# A nanobody interface with ComFB

The target was the late competence development protein ComFB from Methylococcaceae, possibly one domain of it: MSNINNYYERLVVDQLWSMAQKSKEPLPQDFIDDVACLALNRLPACYVRSMVDKSSYITDQAYQEMENAVAEAINQAIEQVRLNPRGQRD

The starting nanobody, numbered sequentially rather than by an antibody scheme, was: QVQLVESGGGLVQAEGSLRLSCLVSGDIDYIFAMGWYRQAPGKQREFVARIYDNGNTNYADSVRGRFTISKDNSKKTLYLQMGSLQPEDTAVYYCRLLSWEIYWGQGTQVTVSS

Here is the predicted structure of the unmutated complex.
């Protein structure tokens, strides 16, 4: 059994969860899931065996660049979901 | 009701500077990103600059190094400091707010004379 993780998946999920907690109104899970999928498909793969090891050796600048890439991917994903409402996925 | 009101546009000579402001009003509980877009006559609206809630910024290549986006959370105001302005920067400038919804302002005209 392999223990392989995607570092960008963790960053995207954490960011979306934080955004959802700040919202007064609950967001539909389908909307959040659509945004997550679209954002991840815009990001490069970043597979690691240990999330803790990866976090412990990246520089602050490299981490900030990853956060910026995540934010840009989420921005693009939200725009896409709003321009192409749910029904297009059938 | 969320409203975005831009101000600070006007006529300026080439190489001049302007500072645009965008006041956010209404009941909004979260802002993920704010930004500036512009539309010249007969052209599509294009991205200029964006700032995220964590402070990260992104700029269109055409304005990088000349424009600076910033925000003041206490005043709920977004700014665009535009320097070294050229006639090609002439456009209506729109403020945009991204939460889980997308909001647009009405725009402010910037005209750069040669």
């Amino acid at each position: 059994m392999s223990n392989i993780n995607n570092y960008y998946e963790r960053l995207v999920v954490d960011q979306l969860w934080s955004m959802a907690q700040k919202s007064k109104e609950p967001l539909p899970q389908d909307f959040i899931d659509d945004v997550a999928c679209l954002a991840l498909n815009r990001l490069p793969a970043c597979y690691v065996r240990s999330m803790v090891d990866k976090s412990s050796y990246i520089t602050d600048q490299a981490y900030q660049e990853m956060e910026n890439a995540v934010a840009e991917a989420i921005n693009q994903a939200i725009e896409q979901v709003r321009l192409n409402p749910r029904g297009q996925r059938d | 009701q969320v409203q975005l009101v831009e101000s600070g546009g006007g006529l300026v000579q080439a190489e001049g500077s302007l500072r645009l402001s965008c006041l956010v009003s209404g009941d909004i509980d979260y802002i993920f990103a704010m930004g500036w877009y512009r539309q010249a006559p007969g052209k599509q609206r294009e991205f200029v600059a964006r700032i995220y809630d964590n402070g990260n910024t992104n700029y269109a290549d055409s304005v990088r190094g000349r424009f600076t986006i910033s925000k003041d959370n206490s005043k709920k105001t977004l700014y665009l400091q535009m320097g070294s302005l050229q006639p090609e920067d002439t456009a209506v400038y729109y403020c945009r707010l991204l939460s889980w919804e997308i909001y647009w302002g009405q725009g402010t005209q910037v005209t750069v004379s040669s």

The site was mostly helical. Target L16, M19, L27, F31 and I78 formed a hydrophobic patch, bordered by K22, K24, E72, E79 and R82. All structures and binding effects here came from computation, so they are plausible estimates rather than measurements. Each design was compared with the baseline, the best design so far, which was initially the starting nanobody.

## Charged contacts and aromatic packing

Design 1, with D53Y and R96G, was expected to hurt binding greatly. Binder D53 had formed a salt bridge with target K22, while binder R96 had paired with target E79 and hydrogen-bonded to N75. The variant could not be placed reliably. Glycine's lack of a side chain may have mattered, but neither substitution was tested alone.

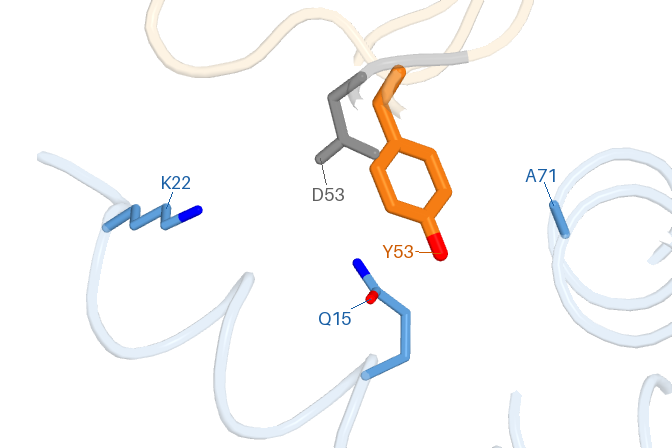
D53Y is shown near target Q15, K22 and A71, with the old side chain gray, the new one orange and target residues blue. Each close-up shows one of several predicted models, with close polar atoms joined by dashes; only those that persist from model to model count as bonds in the text.

Y30R with S99A, in design 2, was also expected to hurt badly, and no dependable binding mode emerged. Binder Y30 had rested against target M19 and K22, whereas binder S99 only grazed target I78. Replacing a ring with a positive charge beside a lysine seemed the likelier cause.

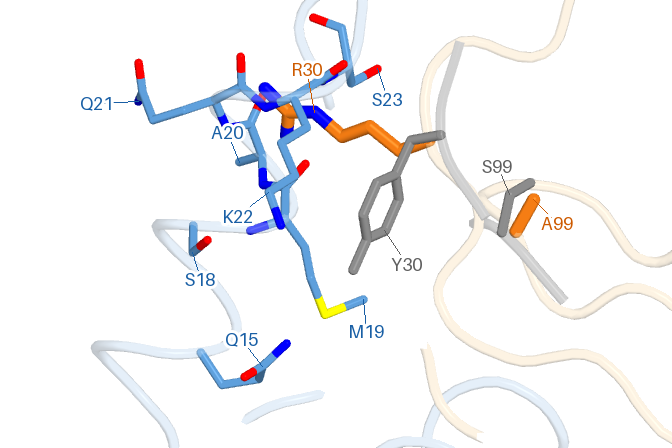
Y30R and S99A are overlaid on the baseline pose, with target M19, K22 and S23.

Design 3 combined T57D and W100K, and was expected to hurt severely. Binder T57 had hardly reached target N68, but binder W100 had lain across the hydrophobic patch. Burying a charged lysine there would be costly, which may explain why the complex became uncertain.

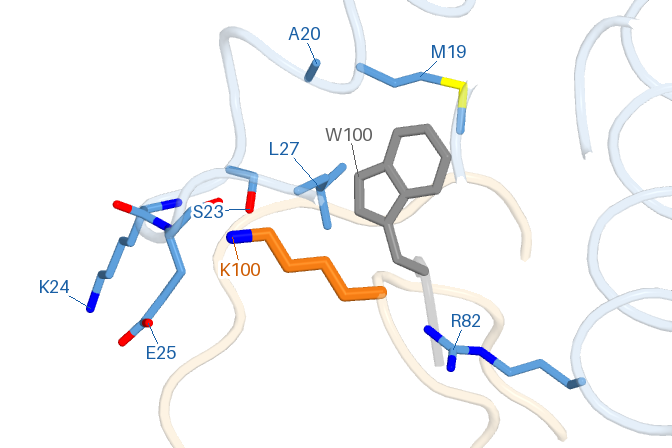
W100K is overlaid on the baseline pose near target M19, A20 and L27.

D53S, N58T and E101D made design 4, which was expected to hurt a great deal. The original side chains had made polar contacts with target K22, E72 and R82, respectively. Without a trustworthy structure, the loss could not be traced to any one of them.

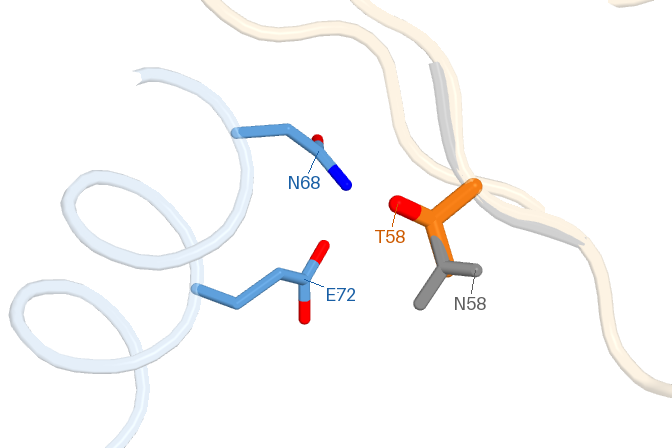
N58T is overlaid on the baseline pose beside target N68 and E72.

In design 5, N56D and I102Y were expected to hurt sharply, leaving the binding geometry unresolved. Binder N56 had hydrogen-bonded to target Q64 and touched N68, and binder I102 had leaned on target E79 and R82. An added negative charge near target E72, or a bulky ring at binder position 102, might have fitted poorly.

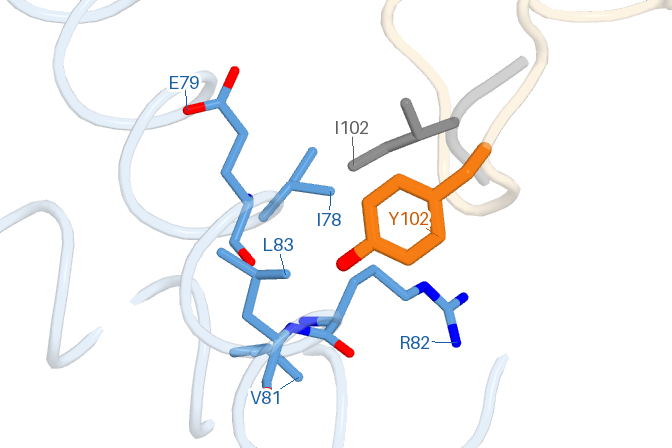
I102Y is overlaid on the baseline pose near target E79, R82 and L83.

## The CDR1 and CDR2 side

Design 6, carrying Y30F and N58T, was expected to help. Binder F30 kept the ring against target M19 and K22, suggesting that the hydroxyl was unnecessary. Binder T58 still touched target E72, though without asparagine's hydrogen bond. Elsewhere, binder D29 gained a salt bridge to target K24, and binder W100 a hydrogen bond to target S23. Both substitutions entered the baseline, although their own contacts did not explain the gain.

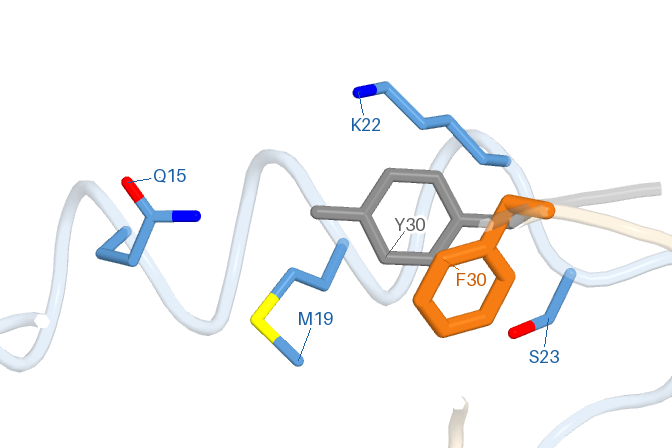
Y30F is shown with target M19, K22 and S23.

F32G and Y52R, in design 7, were expected to hurt greatly. Binder F32 had nestled among target Q15, M19, A71, I74 and N75. Binder Y52 had covered target A71, E72 and N75 and hydrogen-bonded to E72. No reliable complex was predicted, perhaps because two broad packing surfaces had gone.

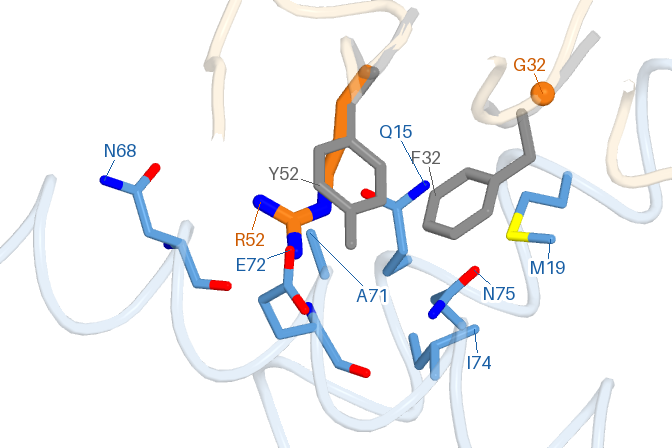
Y52R and F32G are overlaid on the baseline pose near target M19, A71 and E72.

Design 8 introduced D27S and N56Y, a pair expected to help. Binder Y56 gave up hydrogen bonds to target Q64 and N68 but lay against both N68 and E72. Binder S27 made no lasting contact, and the salt bridges from binder positions 27 and 29 to target K24 disappeared. The ring's packing may have outweighed these losses, since exposed charge pairs often contribute little. Both substitutions were carried forward.

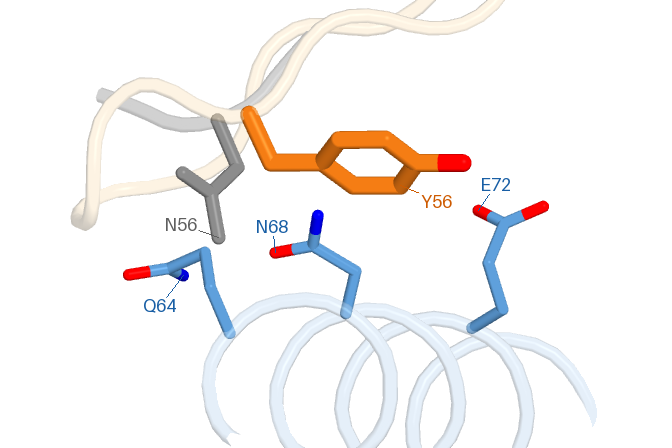
N56Y is shown with target Q64, N68 and E72.

## Around target I78 and M19

Together, T58V, R96L and L98S in design 9 were expected to hurt heavily. Binder L96 lost arginine's bonds to target N75 and E79. Binder S98 hydrogen-bonded to target N75 but gave up leucine's packing against N75 and I78. Binder position 58 remained marginal at target E72, so the CDR3 substitutions were the more probable cause.

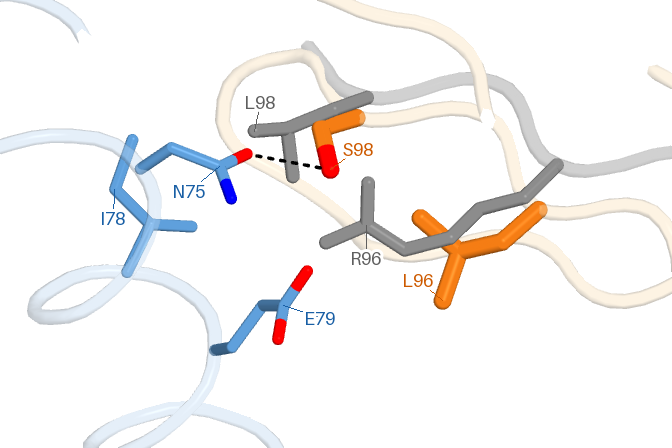
L98S and R96L are shown with target N75, I78 and E79.

Design 10, with F30K, F32H and Y52R, was expected to hurt severely and yielded no credible placement. Rings that had covered target M19 and A71 became charged or more polar side chains, which presumably suited those nonpolar surfaces poorly.

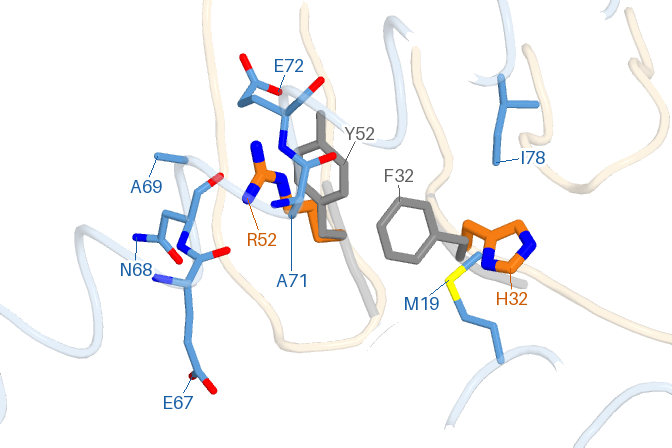
F32H and Y52R are overlaid on the baseline pose near target M19, A71 and E72.

In design 11, F30S and F32I were expected to hurt greatly. Binder S30 touched target M19 and hydrogen-bonded to its backbone, but left K22. Binder I32 met target M19, N75 and I78, losing Q15, A71 and I74. CDR2 also lost polar bonds to target E72 and K22, suggesting that the CDR1 rings helped position the neighboring loop.

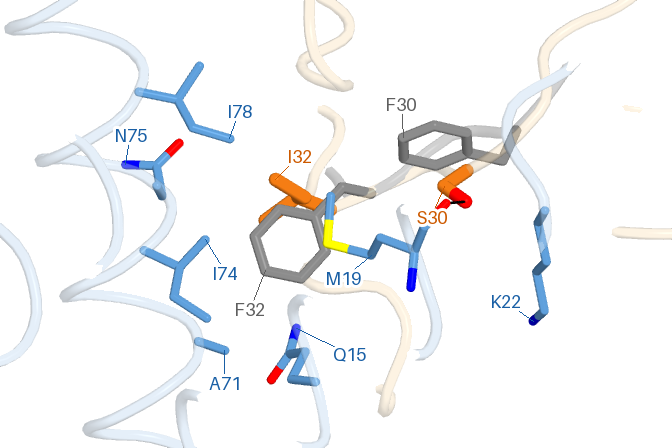
F32I and F30S are shown with target M19, K22, I74 and I78.

F30G, D53N and W100R, in design 12, were expected to hurt badly. They removed two rings from around target M19, along with the charge paired with target K22. The new arrangement was uncertain, but arginine, like lysine, probably made a poor partner for the hydrophobic patch.

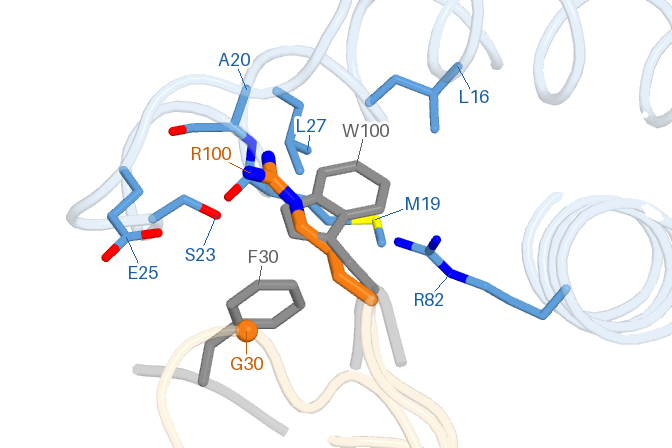
W100R and F30G are overlaid on the baseline pose near target L16, M19 and L27.

Design 13 paired F32T with W100F and was expected to hurt. Binder T32 only brushed target M19 and I78. Binder F100 contacted target L27, P28, F31 and R82, but no longer L16, M19, A20 or I78. The smaller side chains apparently covered the patch less well, and several CDR2 contacts with target E72 vanished too.

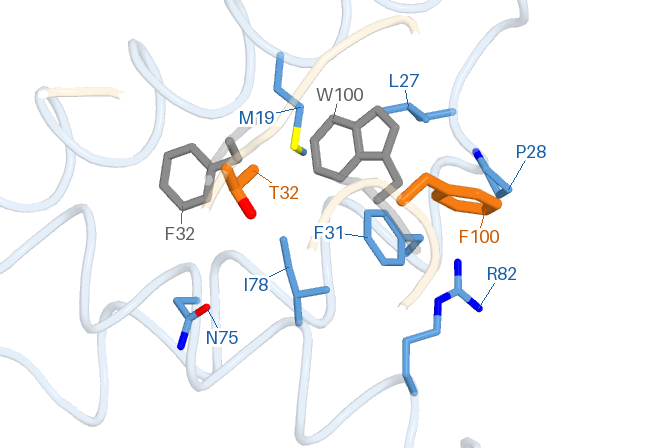
W100F and F32T are shown with target M19, L27, P28 and F31.

## The rim and CDR3

D29Q and Y56L, in design 14, were expected to hurt a great deal. Binder D29 had sat against target S23 and K24, hydrogen-bonding to the K24 backbone, while binder Y56 had spanned target N68 and E72. Aspartate's short reach or tyrosine's flat face may have mattered, but there was no dependable structure to show which.

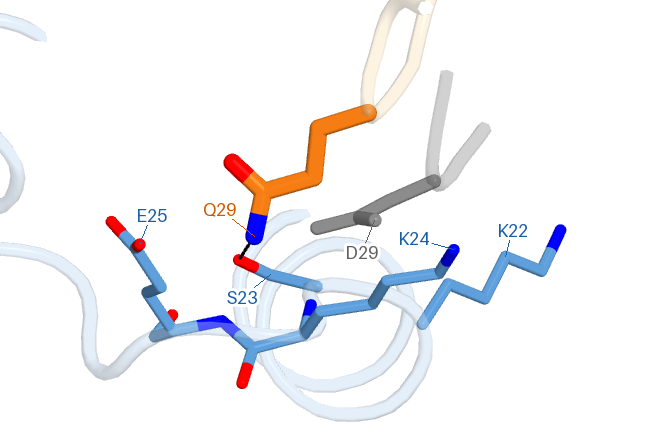
D29Q is shown with target K22, S23, K24 and E25.

Design 15, with N54S and R96Y, was expected to make little difference, so the baseline stayed. Binder S54 lost only faint contacts with target Q64 and N68. Binder Y96 hydrogen-bonded to target N75 and E79, while binder R50 picked up a salt bridge to that glutamate. Reach and hydrogen bonding therefore seemed more important than charge at position 96.

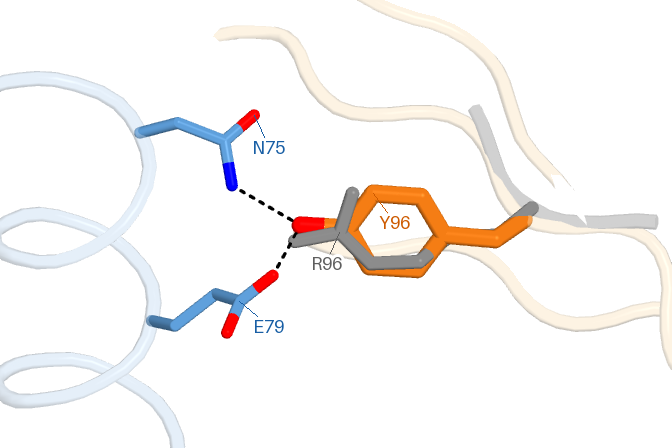
R96Y is shown with target N75 and E79.

In design 16, S99H and W100F were expected to hurt. Binder H99, like serine, scarcely met target I78. Binder F100 retained target M19, L27 and F31 but lost L16, A20, I78 and the hydrogen bond to S23. Tryptophan's larger ring and its NH donor probably accounted for the difference.

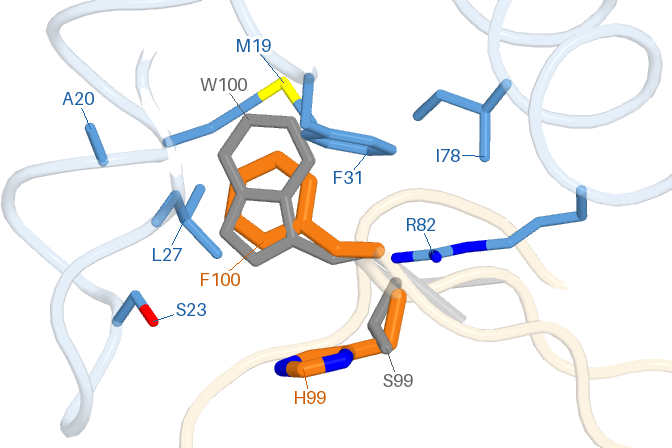
W100F and S99H are shown with target M19, S23, L27 and I78.

Design 17 combined S99N, E101D and I102L, and was expected to help. Binder N99 stayed peripheral, binder D101 preserved the salt bridge to target R82, and binder L102 reached target L83 as well as E79 and R82. Binder R50 also gained bonds to target N75 and E79. The added nonpolar contact may have contributed, though no substitution was isolated. All three were kept.

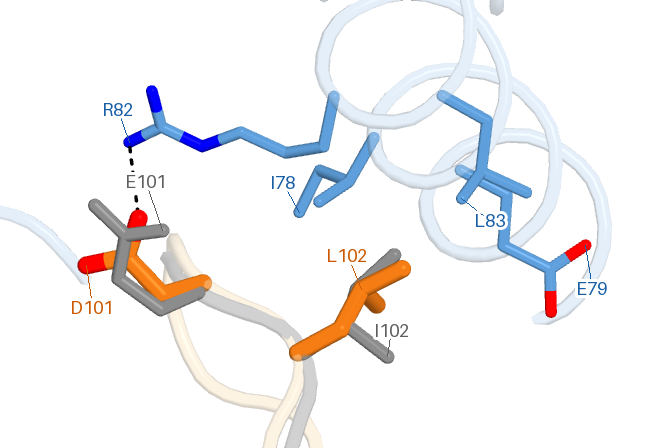
I102L and E101D are shown with target E79, R82 and L83.

## The whole interface

Design 17 was the best overall and was predicted to bind far better than the start. It carried D27S, Y30F, N56Y, N58T, S99N, E101D and I102L: QVQLVESGGGLVQAEGSLRLSCLVSGSIDFIFAMGWYRQAPGKQREFVARIYDNGYTTYADSVRGRFTISKDNSKKTLYLQMGSLQPEDTAVYYCRLLNWDLYWGQGTQVTVSS

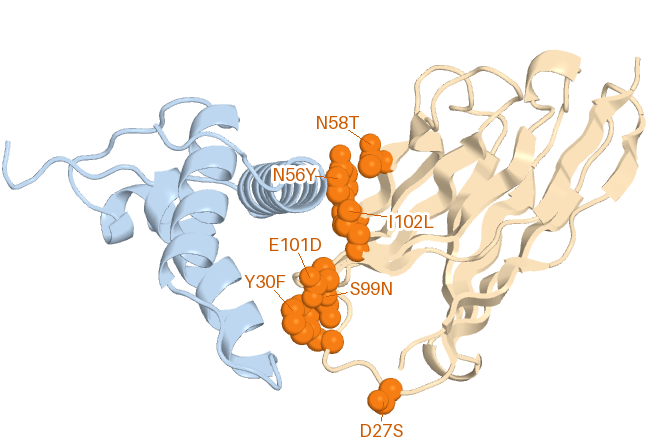
The whole complex is shown with the target pale blue, the binder pale orange and side chains that differ from the start as orange spheres.

Because substitutions always came in groups, preferences at single positions remained inferences. The predictions favored an aromatic center on the binder: W100 across the hydrophobic patch, F30 and F32 around target M19, and Y52 and Y56 along the helix bearing target E72. Binder L98 and L102 extended the packing to target I78 and L83.

Around that center, they favored binder D29 at the target K24 backbone, binder R50 near target E72 and E79, a long hydrogen-bonding side chain at binder position 96, and an acidic residue at binder position 101 facing target R82. Salt bridges to target K24 appeared dispensable. The predictions disfavored designs that shrank the central rings, replaced them with charged side chains, or removed the polar reach of position 96.